# Substitutions in a nanobody designed against an Apiospora Cyanovirin-N domain-containing protein

The target is a Cyanovirin-N domain-containing protein from Apiospora.

Target sequence: MQAFRIFVAIFLGITSVAADSSSGNFTSNCPIWFLNDAGTQLTAKCNDDNWMPTCSQLDLNQCFEDDNGSLRWAASGNAFNGGNGCSSCKMTGYASIQCSCLSDDGKTSGNSVKDLNENIHNHNGYLGCFNATAANCTRSD

Starting nanobody, numbered sequentially along the chain: EVQLVESGGGLVQTGDSLRLSCAASGSIISDGEAAWFRQAPGKQRELVARVDPRGSTIYADFAKVRFTISRDTAKQTVYLQMSSLRPEDTAVYYCAVKVGVWPYWGQGTQVTVSS

Predicted structure:
Amino acid sequence: MQAFRIFVAIFLGITSVAADSSSGNFTSNCPIWFLNDAGTQLTAKCNDDNWMPTCSQLDLNQCFEDDNGSLRWAASGNAFNGGNGCSSCKMTGYASIQCSCLSDDGKTSGNSVKDLNENIHNHNGYLGCFNATAANCTRSD
Amino acid sequence: EVQLVESGGGLVQTGDSLRLSCAASGSIISDGEAAWFRQAPGKQRELVARVDPRGSTIYADFAKVRFTISRDTAKQTVYLQMSSLRPEDTAVYYCAVKVGVWPYWGQGTQVTVSS
């Protein structure tokens, strides 16, 4: 598998200081976004600080936990790794995901919806949440 | 279709002034953030100046004193007035307008400053 190489432009002195969980709003500068088939990875093509396109892929396990049947923002929360998970995620609305999440006792399963703009940011072309930064896209289709 | 056409580039001497123009199709200058970027040979593209729809401007440090971005919404044109030009200002200058999340680019105009 060949990895894409993204040429990094030299930035013009503005740094997007990574804020805490309040630094969402990635859609304000990302024309295209989508989930993988498993619903666990967000891919976006975003403008970097020089208005050049950058493709990045964010593992949403870095951003969410399953809080007793509900998605909750949590650094490295591993919501989609088995055992206590959310699954069957799809995009809904503008930039929200809807997942089926199990309660802690495994007795109930319900839909949980989360607006990705709440805490997913674009910093210089790369998606992120909390202190996690997305990787370069492995393939551009 | 959005089209941006730069003009006004050329060969000038150190100390000269030059005004670049960028004519936009339609009315995107009214709603978009306009900018000038430049790229010298072997260098990465860098911001020179930008102006948002409200008229607020941002300049790169090298441009703060010597360059002025402006726009004329009636003509749908963006300008870059360059003064006190130096050989290090030699580059291809690109006009860009970002409407929402979509940046549109011109093809660039060459500016060459000889000593």
């Amino acid at each position: 598998m060949q990895a894409f190489r993204i040429f990094v432009a030299i930035f013009l002195g503005i740094t997007s200081v990574a804020a805490d969980s309040s630094s969402g709003n990635f859609t304000s500068n990302c024309p295209i976004w989508f989930l993988n088939d498993a619903g666990t990875q967000l891919t976006a093509k975003c403008n970097d600080d020089n208005w050049m396109p950058t493709c990045s892929q964010l593992d949403l396990n870095q951003c969410f936990e399953d809080d007793n049947g509900s998605l909750r923002w949590a650094a490295s929360g591993n919501a989609f790794n088995g055992g206590n998970g959310c699954s069957s995620c799809k995009m809904t609305g503008y930039a929200s995901i809807q997942c089926s999440c199990l309660s802690d006792d495994g007795k109930t399963s319900g839909n949980s919806v989360k607006d990705l703009n709440e805490n997913i940011h674009n910093h210089n072309g790369y998606l992120g949440c909390f202190n996690a930064t997305a990787a370069n896209c492995t393939r551009s289709d | 279709e959005v089209q941006l056409v730069e003009s006004g580039g050329g060969l000038v001497q150190t100390g000269d002034s030059l005004r670049l123009s960028c004519a936009a199709s339609g009315s995107i200058i009214s709603d978009g953030e306009a900018a000038w970027f430049r790229q010298a040979p072997g260098k990465q593209r860098e911001l020179v100046a930008r102006v948002d729809p409200r008229g607020s401007t941002i300049y790169a440090d090298f441009a703060k004193v010597r360059f002025t971005i402006s726009r004329d919404t009636a003509k749908q044109t963006v300008y870059l007035q360059m003064s006190s030009l130096r050989p290090e200002d030699t580059a291809v200058y690109y006009c860009a307008v970002k409407v929402g999340v979509w940046p549109y680019w011109g093809q660039g105009t060459q500016v060459t400053v000889s000593s």

All structures and effects on binding described here are computed, and none has been tested by experiment.

## Step 1: E to I at position 33

Changing E to I at position 33 is predicted to leave affinity about the same. In the starting design, this CDR1 glutamate rests against target W51, and isoleucine keeps that contact. The acidic group therefore seems dispensable, with the carbon portion of either side chain able to meet the tryptophan ring. The starting sequence remains the working design.

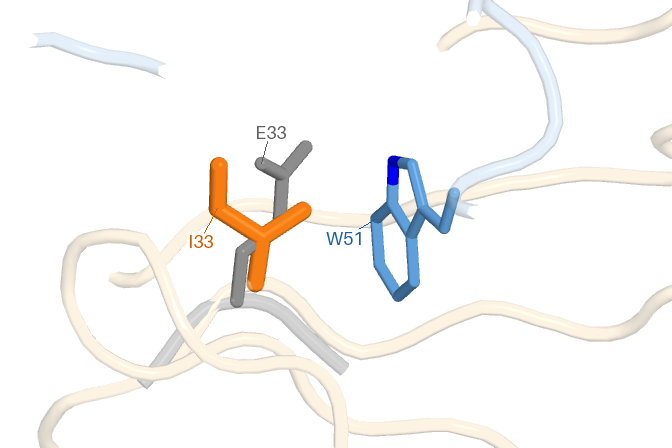
E to I at position 33 beside target W51, with the old side chain in gray, the new one in orange and the target in blue. The close-ups each come from a single predicted structure, whose polar contacts are dashed; a bond that most other predictions lack is treated as absent in the text.

## Step 2: K to Y at position 98

When K to Y at position 98 is compared with the working design, predicted binding favors the working design by a wide margin. Binder K98, in CDR3, forms a hydrogen bond with target N29 and lies against target W51. Lysine suits this double role because it carries an amino group at the end of a flexible hydrocarbon chain.

With tyrosine, the nanobody cannot be placed reliably on the target, so the new contacts are unknown. A rigid ring may be unable to follow the same path past the tryptophan. K98 is retained.

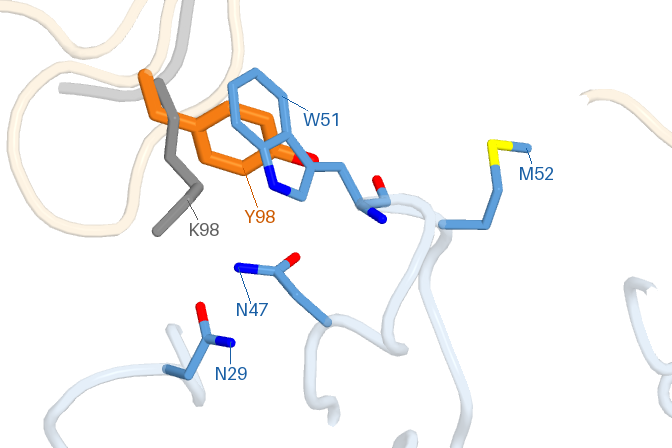
K to Y at position 98, with the variant overlaid on the earlier design's pose near target N29, N47, W51 and M52.

## Step 3: K to R at position 98

Introduced into the working design, K to R at position 98 produces a loss in predicted binding. Arginine preserves the positive charge and a flexible chain, yet the modeled complex is too uncertain to show whether the contacts with target N29 and W51 survive. Charge alone appears insufficient, perhaps because the broad guanidinium group fits poorly where the compact amino group sits. The substitution is not kept.

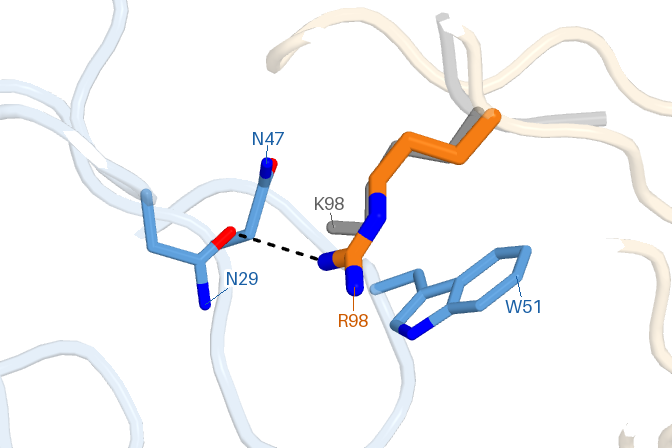
K to R at position 98, shown with target N29, N47 and W51.

## Step 4: A to R at position 34

Predicted affinity following A to R at position 34 is roughly maintained relative to the working design. This CDR1 alanine only grazes target W51, and the same holds for arginine. Tolerance of such a long, charged residue suggests that the side chain points away from the interface. The working design keeps A34.

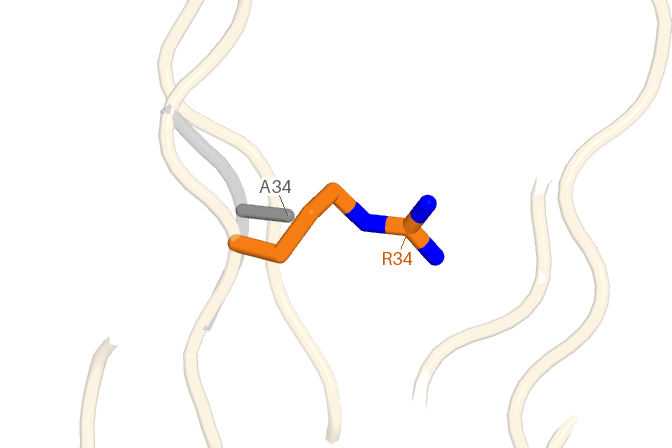
A to R at position 34, with no target residue near enough to be drawn.

## Step 5: K to F at position 98

Changing K to F at position 98 sharply lowers predicted affinity. Phenylalanine could in principle stack with target W51, but its side chain cannot replace the lysine's hydrogen bond to target N29, and no dependable binding geometry emerges. Because tyrosine also fares badly despite its hydroxyl, ring shape probably matters in addition to the missing polar group. Lysine stays.

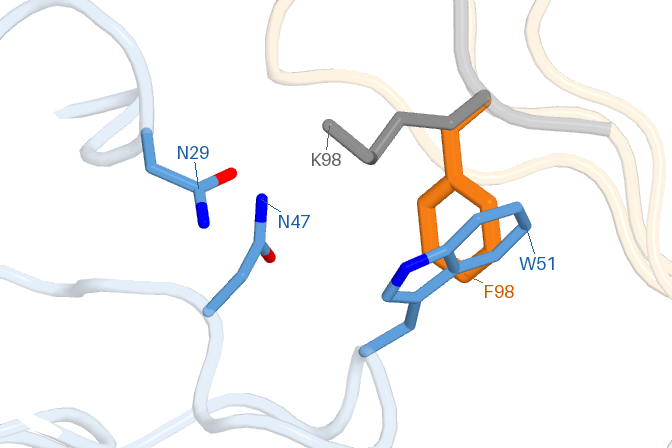
K to F at position 98, superimposed on the earlier design's pose beside target N29, N47 and W51.

## Step 6: P to F at position 103

Between P to F at position 103 and the working design, a large advantage in computed binding goes to the working design. Binder P103, in CDR3, sits against target N47 and W51, whereas the phenylalanine variant has no well-defined position on the target. A plausible reading is that the space beside the tryptophan accepts a compact proline but is too small for a benzyl group. The substitution is set aside.

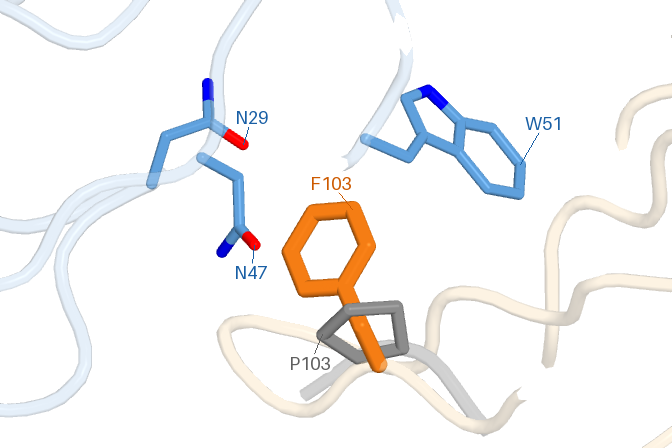
P to F at position 103, shown with target N29, N47 and W51.

## Step 7: K to H at position 98

Placed in the working design, K to H at position 98 causes a large loss in modeled binding. The variant's contacts cannot be assigned with confidence. Histidine can form hydrogen bonds, but it is shorter and stiffer than lysine and mostly uncharged at neutral pH, so it may fail to span target W51 and reach target N29.

All the aromatic replacements cost more than arginine does, which suggests that this position favors a long, flexible, positively charged side chain. K98 is carried forward.

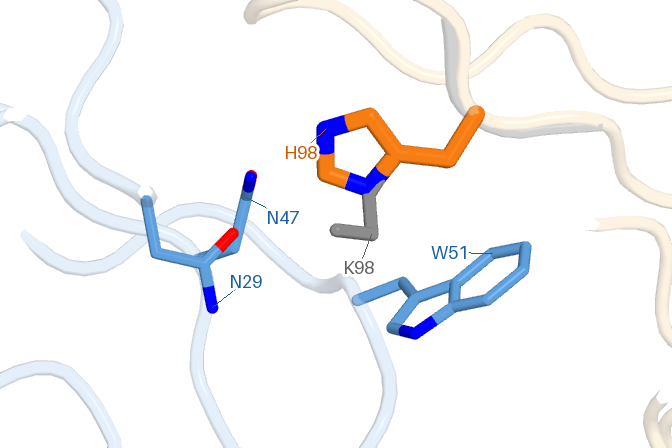
K to H at position 98, laid onto the earlier design's pose with target N29, N47 and W51.

## Step 8: A to V at position 34

With the working design as reference, expected affinity decreases after A to V at position 34. Both residues make only marginal contact with target W51, so the contacts do not explain the loss. Size alone is an unlikely cause, given that arginine is tolerated. Valine branches close to the backbone and might disturb the nanobody's own local packing. Alanine is retained.

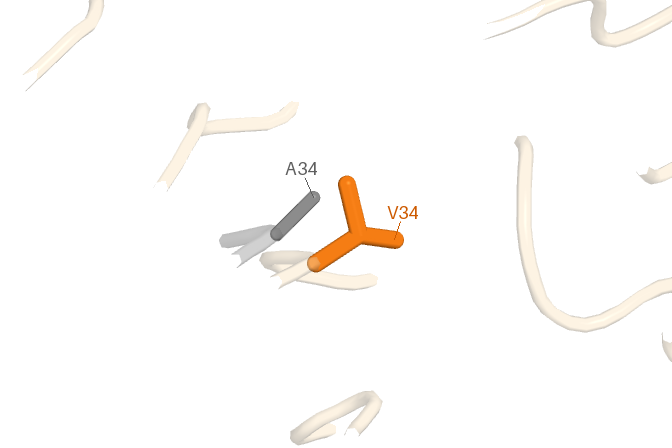
A to V at position 34, where no target residue lies close enough to appear.

## Step 9: E to W at position 33

Changing E to W at position 33 is predicted to weaken binding greatly. The glutamate's contact with target W51 gives way to a complex whose arrangement is unresolved. Since isoleucine is accepted here, loss of charge is unlikely to be responsible. More probably, the bulky indole crowds the space that the target's own tryptophan occupies. E33 stays in the working design.

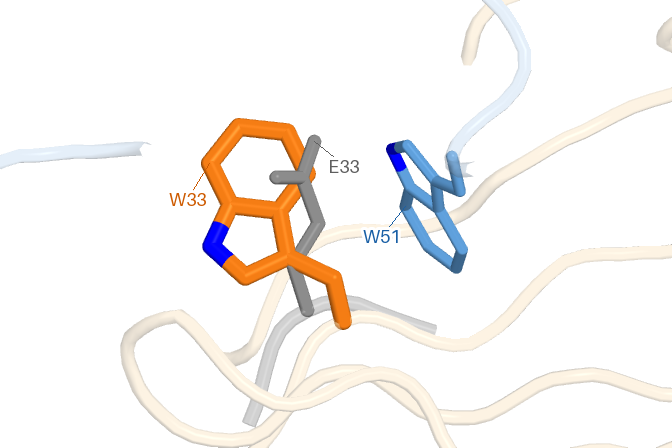
E to W at position 33, next to target W51.

## Step 10: P to Q at position 103

Set against the working design, P to Q at position 103 is at a large disadvantage in predicted binding. Proline contacts target N47 and W51, but the glutamine variant yields no trustworthy model of the interface. Glutamine is longer and ends in a polar amide, which is costly to bury without a partner. Together with the phenylalanine result, this points to limited room at the position. The substitution is not adopted.

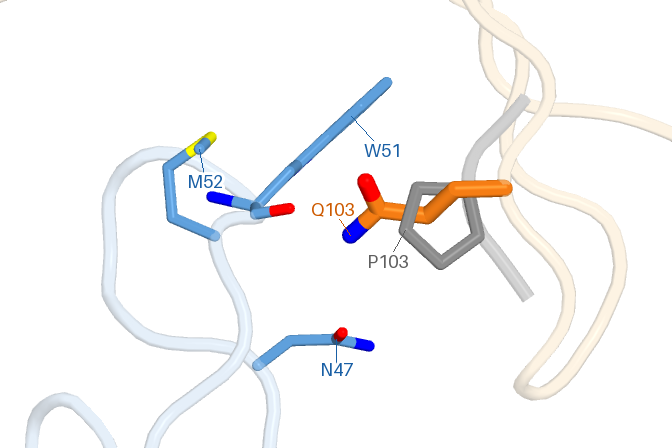
P to Q at position 103, overlaid on the earlier design's pose near target N47, W51 and M52.

## Step 11: P to V at position 103

Introduced into the working design, P to V at position 103 produces a gain in predicted binding. Proline touches both target N47 and W51, while valine keeps only the contact with W51, so the gain does not come from reaching more of the target. The small, branched, nonpolar side chain may fit the indole more closely, or removing proline's backbone constraint may let CDR3 settle more favorably. V103 becomes part of the working design.

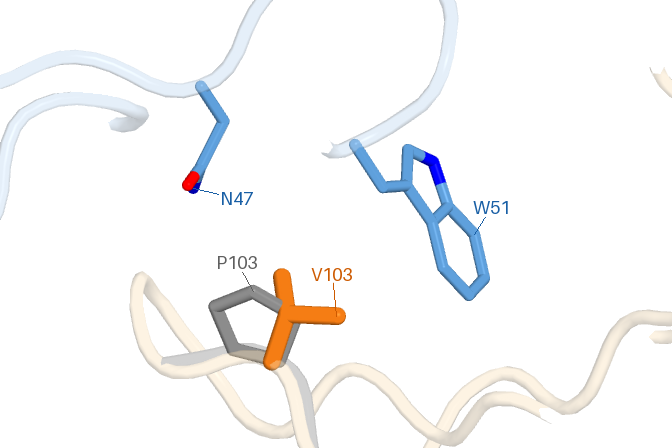
P to V at position 103, shown with target N47 and W51.

## Step 12: A to F at position 35

Computed affinity following A to F at position 35 falls steeply relative to the working design, which now carries V103. Binder A35, in CDR1, meets target W51 with just a methyl group. With phenylalanine, the binding orientation becomes uncertain. The likely explanation is that alanine leaves a hollow for the tryptophan and the larger ring fills it. A35 is kept.

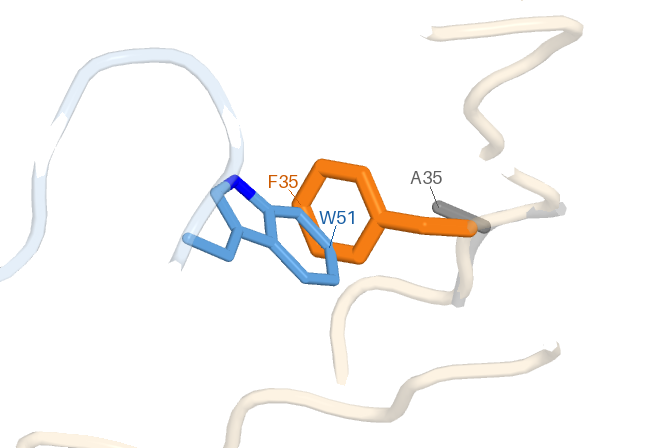
A to F at position 35, superimposed on the earlier design's pose beside target W51.

## Step 13: V to A at position 103

Changing V to A at position 103 lowers predicted affinity. Valine sits against target W51, whereas alanine hardly reaches it, so the loss probably reflects reduced nonpolar contact. The position appears to have a narrow size preference, with alanine too short and glutamine and phenylalanine too long. The working design retains V103.

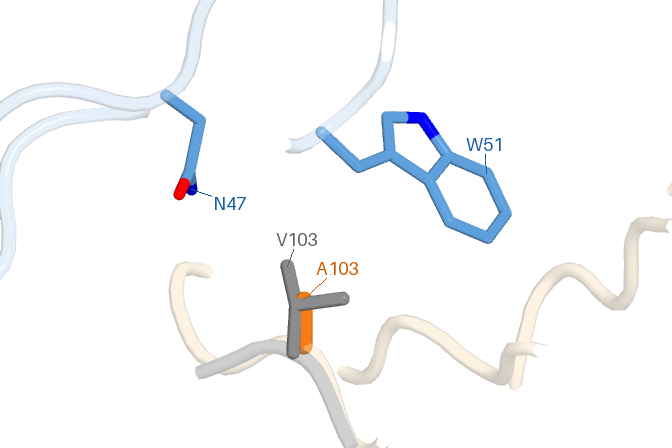
V to A at position 103, shown with target N47 and W51.

## Step 14: V to P at position 101

When V to P at position 101 is compared with the working design, the advantage in predicted binding goes to the variant. In the working design, this CDR3 valine lies against target S28, N29, C30 and P31, where a helix runs into a loop, and makes a backbone hydrogen bond to target N47.

Proline gives up the S28 contact but preserves the others, including the hydrogen bond. Its ring may hold CDR3 in a shape suited to binding while still offering a compact nonpolar surface. P101 joins V103 in the working design.

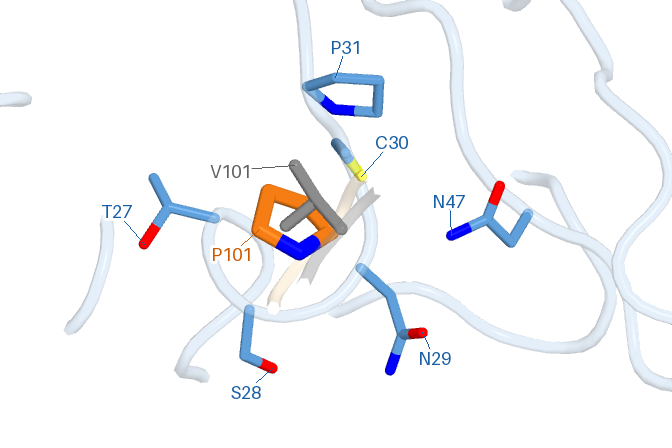
V to P at position 101, shown with target T27, S28, N29, C30, P31 and N47.

## Step 15: P to S at position 101

Made in the working design, P to S at position 101 brings a loss in modeled binding. Serine keeps the contacts with target N29, C30 and P31 and the backbone hydrogen bond to target N47, and binder W102 even gains a contact with target I32. The contacts thus do not account for the decline. Serine is more flexible and more polar than proline, and either property could contribute. P101 is retained.

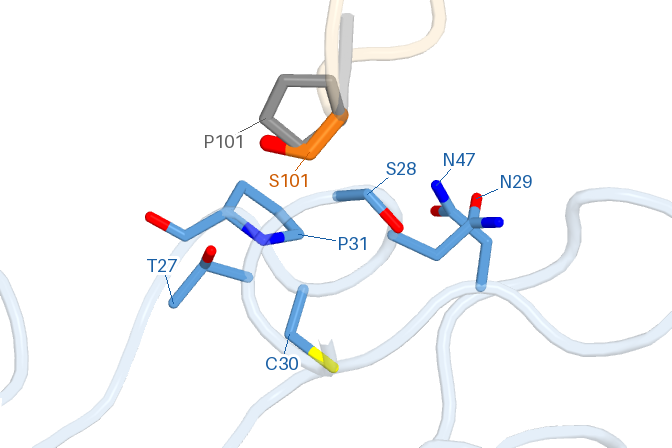
P to S at position 101, alongside target T27 through P31 and N47.

## The final design

The best design overall combines P to V at position 103 with V to P at position 101. It is predicted to bind far better than the starting nanobody, although confidence in its modeled interface is only moderate.

Final sequence: EVQLVESGGGLVQTGDSLRLSCAASGSIISDGEAAWFRQAPGKQRELVARVDPRGSTIYADFAKVRFTISRDTAKQTVYLQMSSLRPEDTAVYYCAVKVGPWVYWGQGTQVTVSS

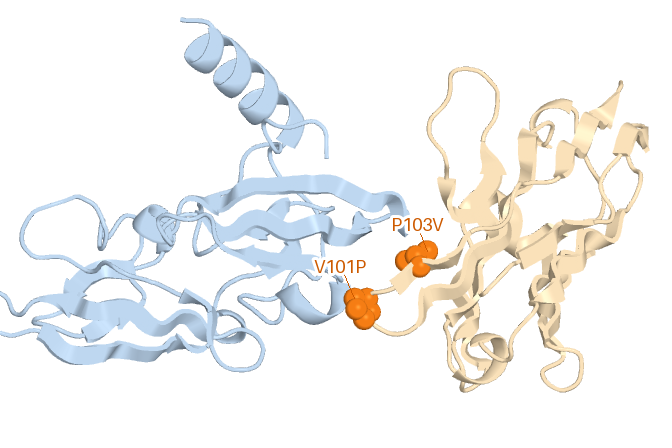
The whole final complex, with the target in pale blue, the binder in pale orange and the side chains that differ from the start as orange spheres.

## What the target wants from a binder

The predictions favor a binder that closely surrounds target W51. Binder E33 and A35 in CDR1, A96, K98 and V103 in CDR3, and framework F37 and W105 all contact this tryptophan. Nearby, binder F37 touches target N50, binder R45 makes a backbone hydrogen bond to that residue, and binder R45 and W105 meet target M52. Binder P101 covers target N29 through P31 and bonds to target N47, while binder W102 also rests on target P31. Positions 37, 45, 96, 102 and 105 are not varied, so their preferences remain unknown.

Among the residues tried, the predictions favor lysine at position 98, where it reaches target N29, alanine over a large ring at 35, compact nonpolar valine at 103 and rigid proline at 101. Position 33 accepts glutamate or isoleucine, and position 34 accepts alanine or arginine but does less well with valine.

The predictions disfavor arginine at 98, serine at 101 and alanine at 103. The largest expected losses in binding come from glutamine at 103 and from aromatic side chains at 33, 35, 98 or 103, which suggests that a binder should leave room for the target's tryptophan and avoid crowding it with additional rings.